A helical minibinder against an Mrr restriction endonuclease domain

The starting design is an 83-residue helical minibinder, modelled against one face of a type IV restriction endonuclease Mrr domain-containing protein from Saccharibacter sp. 17.LH.SD. Nothing here has been measured: the structures are computed, and every statement about binding is a prediction.

Target, possibly one domain of the full protein: MTPLDYERFCTHLLQQAGWKAHLTPNGSDQGADIIATRRSVRLVVQCKLYNRPVGNRAVQEIFTACQHQRGNLAAVVSNAGYTRHARQLAESTGVYLLHHRQLEELDETTPSAKQTAFL

Starting binder: SEEEREVEKVNEELFKFFDEHDEGGEEEAEEFVKKLPESIKRVFERLLRENPQKAEKAKTPMGILVVMHALFVKYLVREARAR

Predicted structure:
């Protein structure tokens, strides 16, 4: 599975969960791979296909990209875990840290408690 | 701006610090704080006053760096949008 295949996979999962989701144009927005909308919520997503825990840079990248995309919610989605400090930065910036399995039931009303329940 | 460039430089050092100290690092955090430029300390204090809810978490050297990193991430986005 390539990084692009993973992005397409995550896009599909969001679509199955009821989001209008699409890949961003490659190279046009730093750190944003998917834009997903549902009702009045605009979710901006970065996908990380990693063999090691995702660190702070991904969190800053999607936080920045979300502002550029005028998103309401920012998320990193990965097959891997997240470092302790990535979780701390995400909490401080409001970025969601998700595993791709969590996309299947994600909706626009996902509470902050679900962010703390994510691994 | 010169302030923004200094903040960017320190924020890159914070990324390296957190990569190197995913666990532990309290003594290294104390040394990091001691070596901060006064200009950076003034920016941090200004941003912390704008975000008083974060003061509770900035009581240890490690807590200071965690809060500083988050505030500087937000600062850099804000400054980029203002241009």
């Amino acid at each position: 599975m390539t990084p692009l295949d993973y992005e397409r996979f995550c896009t599909h999962l969001l679509q199955q969960a009821g989001w209008k989701a699409h890949l961003t144009p490659n190279g046009s927005d730093q750190g944003a791979d998917i834009i997903a909308t549902r009702r009045s919520v605009r979710l901006v997503v970065q996908c990380k296909l990693y063999n090691r825990p995702v660190g702070n840079r991904a969190v800053q990248e999607i936080f920045t990209a979300c502002q550029h995309q005028r998103g309401n919610l920012a998320a990193v989605v990965s097959n891997a875990g997240y470092t302790r400090h990535a979780r701390q930065l995400a909490e401080s910036t409001g970025v969601y840290l998700l595993h791709h399995r969590q996309l299947e039931e994600l909706d626009e009303t996902t509470p902050s408690a679900k962010q703390t329940a994510f691994l | 701006s010169e302030e923004e460039r200094e903040v960017e430089k320190v924020n890159e050092e914070l990324f390296k610090f957190f990569d190197e100290h995913d666990e532990g690092g309290e003594e290294e955090a104390e040394e990091f704080v001691k070596k901060l430029p006064e200009s950076i300390k003034r920016v941090f204090e200004r941003l912390l006053r704008e975000n008083p809810q974060k003061a509770e978490k900035a009581k240890t050297p490690m807590g200071i760096l965690v809060v500083m990193h988050a505030l500087f991430v937000k600062y850099l986005v804000r400054e980029a949008r203002a241009r």

The binder sits mainly on its first and fifth helices. On helix 1, Asn11 hydrogen-bonds to target Gln60, Glu12 forms a salt bridge with target Arg57, and Phe15 lies across target Asn56, Arg57 and Gln60. Phe18 and the loop residues His21 and Asp22 meet the target's Thr83 to His85 stretch. Helix 5 lays Val66, His69, Val73, Lys74 and Val77 along a surface running from target Gln88 and Leu89 to Phe63 and Gln67, while Lys57 on helix 4 pairs with target Glu91.

Trial 1 makes N11I/F18L/K74L, and the predicted effect is negative. The model no longer places the binder reliably. Isoleucine cannot reproduce Asn11's hydrogen bond to target Gln60, leucine offers target His85 less surface than Phe18, and Lys74's bond to the target Ser92 backbone is given up. Their separate effects are unresolved.

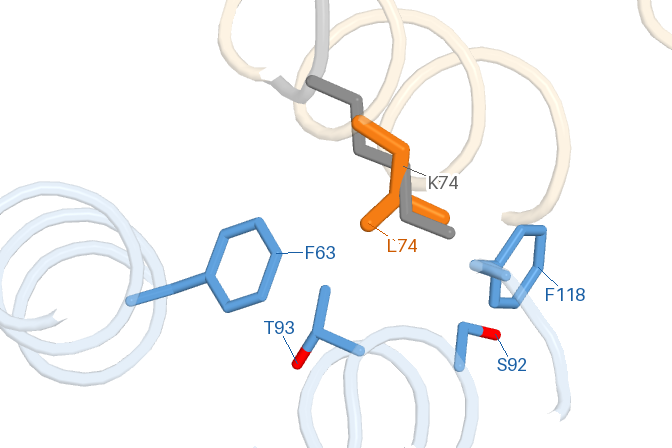
K74L near target Phe63, Ser92, Thr93 and Phe118, with the old side chain gray, the new one orange and target residues blue. In every panel, a dashed line is a polar contact in that particular model; a bond that most other predictions lack is treated as absent in the text.

Trial 2, F18Y/H21Y, underperforms in silico. Both binder positions meet target His85, Phe18 through its ring and His21 through its backbone. Tyrosine keeps that backbone, so added bulk or a poorly placed hydroxyl may be responsible, but the variant's position is too uncertain to tell.

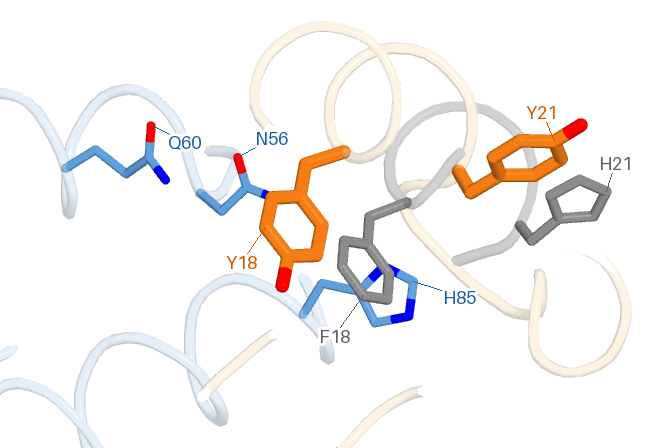
F18Y/H21Y with target Asn56, Gln60 and His85.

Trial 3 introduces M62F, which is predicted to be harmful. Met62, on helix 5, only grazes target His85, yet replacing it is enough to leave the docking uncertain. A rigid ring may not fit where a flexible methionine does.

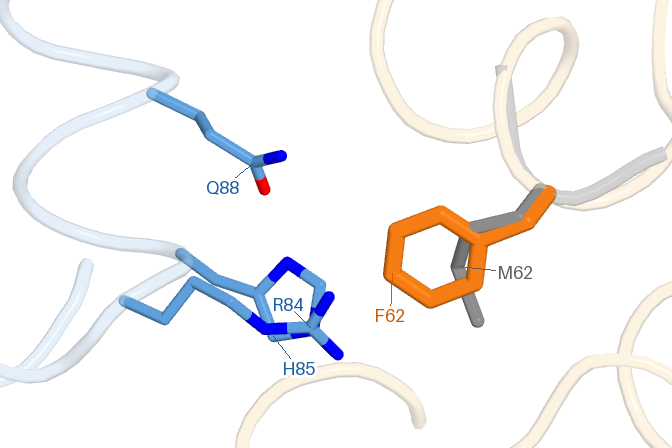
M62F, overlaid on the earlier pose, with target Arg84, His85 and Gln88.

Trial 4 brings E12K/R81Q and underperforms in silico. No dependable complex emerges. Arg81 has only a marginal contact with target Gln67, so I suspect the charge reversal, which puts a positive lysine where Glu12 paired with target Arg57.

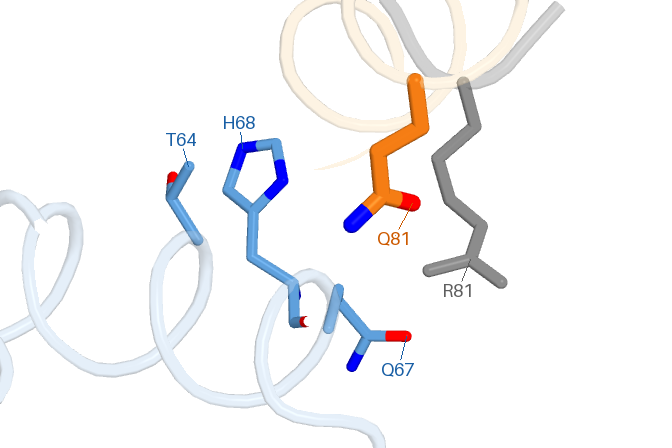
R81Q, overlaid on the earlier pose, with target Thr64, Gln67 and His68.

Trial 5 combines E12D/D22E/R81Y, with a negative predicted effect. The binder's placement is again unreliable. Both acids keep their charge, but a shorter Asp12 may struggle to reach target Arg57, and a longer Glu22 may miss Asp22's bond to the target Arg84 backbone. Tyr81 could also contribute.

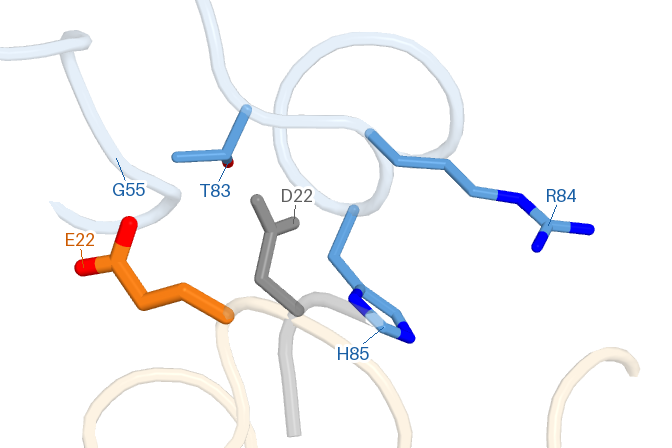
D22E with target Gly55, Thr83, Arg84 and His85.

Trial 6, F18W/E23F/A70Y, is predicted to be very harmful. Three larger aromatics replace Phe18 beside target His85, Glu23 at the fringe of target Arg84, and Ala70 just short of target Leu89 and Ser92. Crowding is plausible, though there is no trustworthy structure to show it.

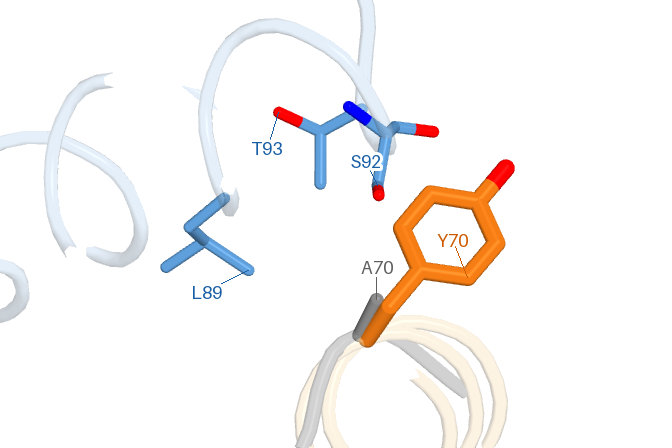
A70Y, overlaid on the earlier pose, with target Leu89, Ser92 and Thr93.

Trial 7 makes K16E and outperforms the starting design in silico. Neither side chain at this helix 1 position holds a lasting contact with the target, so contacts do not explain the gain. A negative charge may simply suit the neighbourhood of target Arg57. This becomes the best design so far.

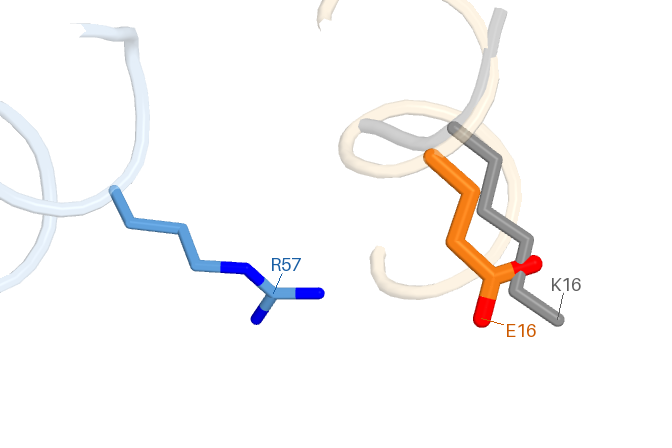
K16E with target Arg57.

Trial 8 adds F15V/R81G, and the predicted effect is strongly positive. Val15 touches only target Arg57, where phenylalanine also covered Asn56 and Gln60. Elsewhere, binder Phe18 gains target Asn56 and binder Met62 settles against target His85. Gly81 makes no steady contact, but it removes an arginine that in the previous model sat near the like charge of target Arg70. Closer seating, less repulsion or both could explain the result, and both changes are kept.

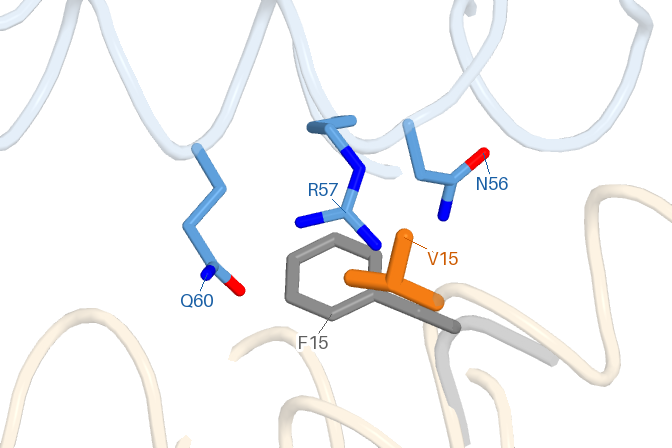
F15V with target Asn56, Arg57 and Gln60.

Trial 9 introduces K35N, which is predicted to be harmless but no real help. This helix 2 position stays clear of the target with either residue. The best design so far keeps Lys35.

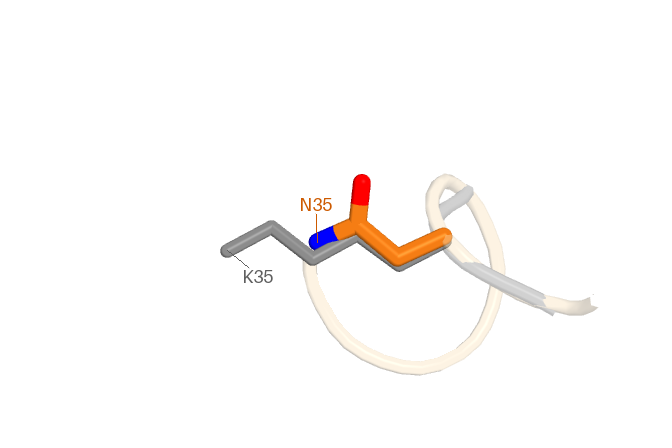
K35N, with no target residue close enough to draw.

Trial 10, D19E/D22Y/A70P, underperforms badly in silico. The model cannot settle on a binding mode. Asp19 has no steady contact at this stage, but tyrosine removes the carboxylate with which Asp22 reaches the target Arg84 backbone. Proline at 70, near target Leu89 and Ser92, probably also distorts helix 5.

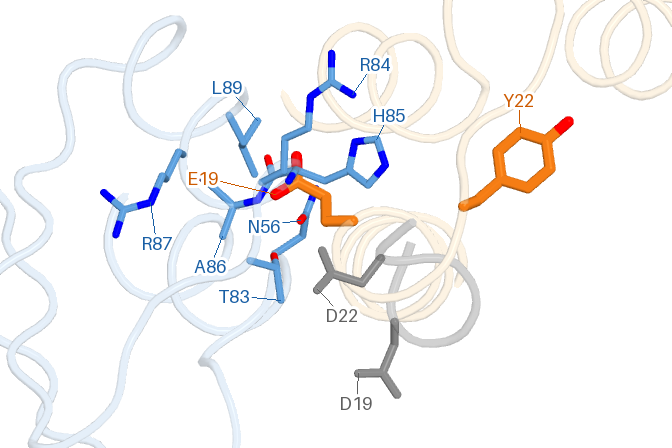
D22Y and D19E, overlaid on the earlier pose, with target Asn56, Thr83, Arg84 and His85 among others.

Trial 11 makes E16M/F18V, with a strongly negative predicted effect. The docking becomes doubtful. Methionine removes the acid lying just within reach of target Arg57, and valine may be too short to replace Phe18 against target Asn56 and His85.

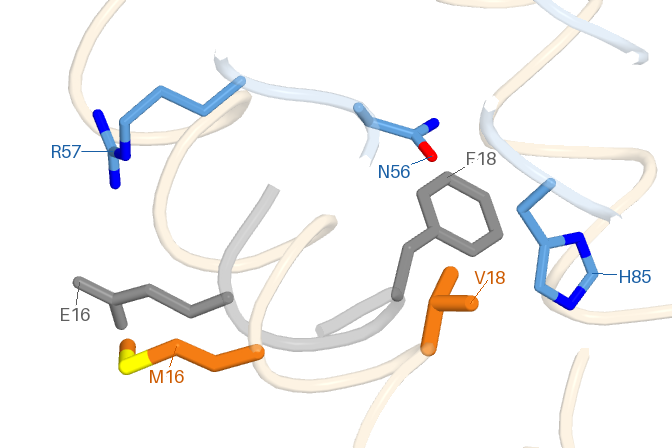
F18V/E16M, overlaid on the earlier pose, with target Asn56, Arg57 and His85.

Trial 12 brings V15W/K54Q and is predicted to be very harmful. Trp15 reaches target Gln60 as well as Arg57, but binder Glu12 loses its salt bridge to that arginine. On helix 4, Gln54 gives up lysine's faint contact with target Ser92. My reading is that the indole gains surface at the expense of a better interaction, though it is not tested alone.

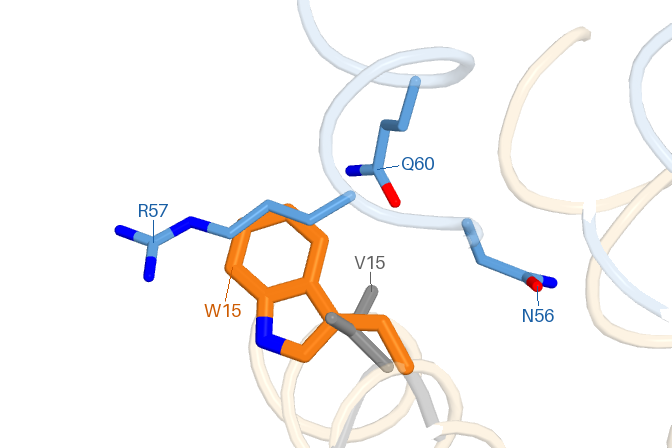
V15W with target Asn56, Arg57 and Gln60.

Trial 13, E12K/V66F/K74M, underperforms by a wide margin in silico. No credible arrangement remains. Lysine again faces target Arg57, a large ring replaces Val66 against target Gln88, and methionine cannot make Lys74's bond to the target Ser92 backbone. Any of these could contribute.

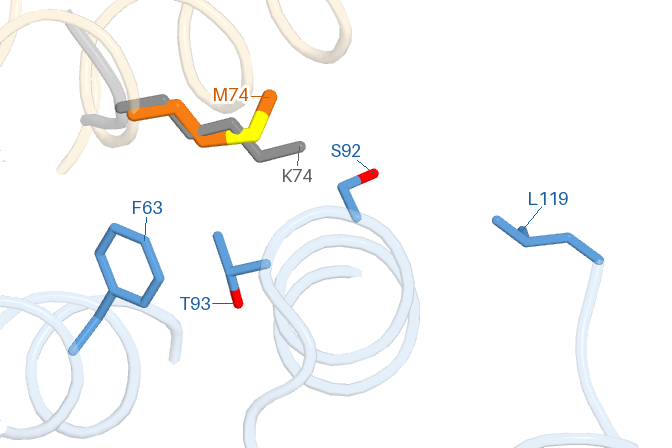
K74M with target Phe63, Ser92, Thr93 and Leu119.

Trial 14 combines F18L/E38P/K74M and outperforms the best design so far in silico. Leu18 keeps target His85 but releases Asn56, which binder Val15 now touches. Binder Asp19 comes against target Gly55 and hydrogen-bonds to the Asn56 backbone. Met74 loses target Ser92 and Thr93 but retains Phe63, a natural partner for its nonpolar chain. Pro38, in helix 3, stays off the target, as glutamate did. All three are carried forward, with the credit undivided. F18L and K74M each appeared in a losing combination, which shows how little a grouped loss says about one change.

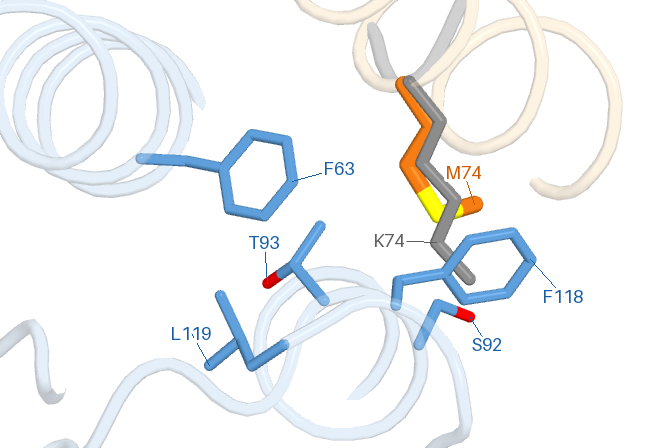
K74M with target Phe63, Ser92, Thr93, Phe118 and Leu119.

Trial 15 makes E12Q/V15F, and the predicted effect is strongly negative. The complex is no longer well defined. Glutamine removes the charge that pairs with target Arg57, while phenylalanine restores bulk beside Arg57 and Asn56. The starting design docked with Phe15, so I lean towards the lost salt bridge, but both may matter.

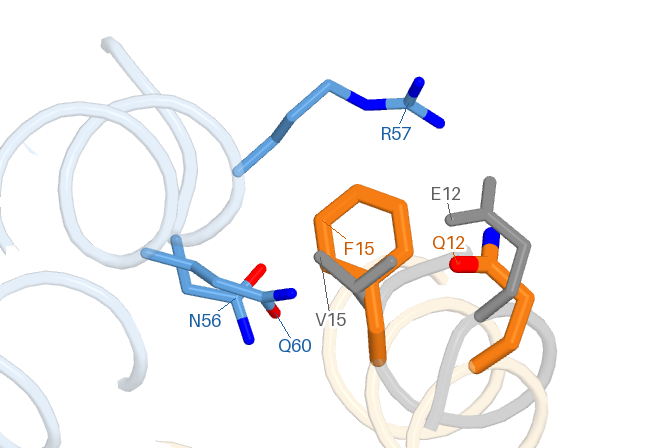
V15F/E12Q with target Asn56, Arg57 and Gln60.

Trial 16 introduces M74L, which is predicted to be very harmful. Leu74 contacts target Phe118 instead of Phe63, and the distant binder residues His21 and Asp22 lose their hydrogen bonds to target His85. That suggests the whole binder shifts. Branched leucine may be unable to lie against Phe63 as the longer methionine and lysine do.

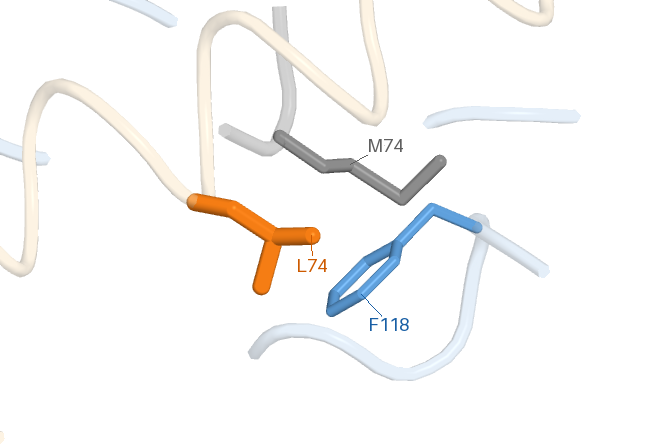
M74L with target Phe118, the old binder overlaid on the new pose.

The best design overall is that of trial 14, carrying F15V/K16E/F18L/E38P/K74M/R81G. It far outperforms the start in silico, and its interface is predicted with confidence.

Final binder: SEEEREVEKVNEELVEFLDEHDEGGEEEAEEFVKKLPPSIKRVFERLLRENPQKAEKAKTPMGILVVMHALFVMYLVREAGAR

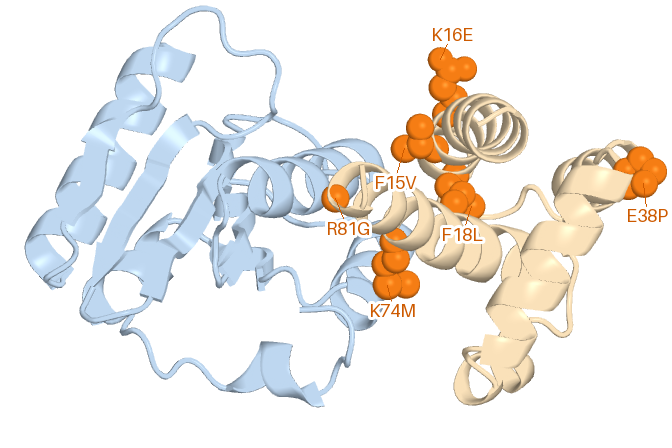
The final complex, with the target pale blue, the binder pale orange and the side chains that differ from the start as orange spheres.

For this target, the predictions favor acidic and modestly sized side chains on helix 1. Glu12 pairs with target Arg57, and every variant replacing it loses, although always alongside other changes. Glutamate is preferred to lysine at 16. Around these, a small Val15 and a medium Leu18 rest against target Asn56, Arg57 and His85, while Asn11 bonds to target Gln60. Asp19 and Asp22 reach the target backbone at Asn56 and Arg57 and at Arg84 and His85 respectively, with the His21 backbone also holding target His85.

On helix 5, they favor flexible, unbranched methionines at 62 and 74, against target His85 and Phe63, the two interface positions on that helix tested singly. The final model also uses compact valines at 66, 73 and 77, His69 bonding to target Asn56 and Gln60, and helix 4's Lys54 and Lys57 meeting target Ser92 and Glu91. The clearest things to avoid are phenylalanine at 62 and leucine at 74. Grouped changes also argue, less firmly, against large aromatics at 15, 66 and 70, proline within helix 5, and positive charge facing target Arg57 or Arg70.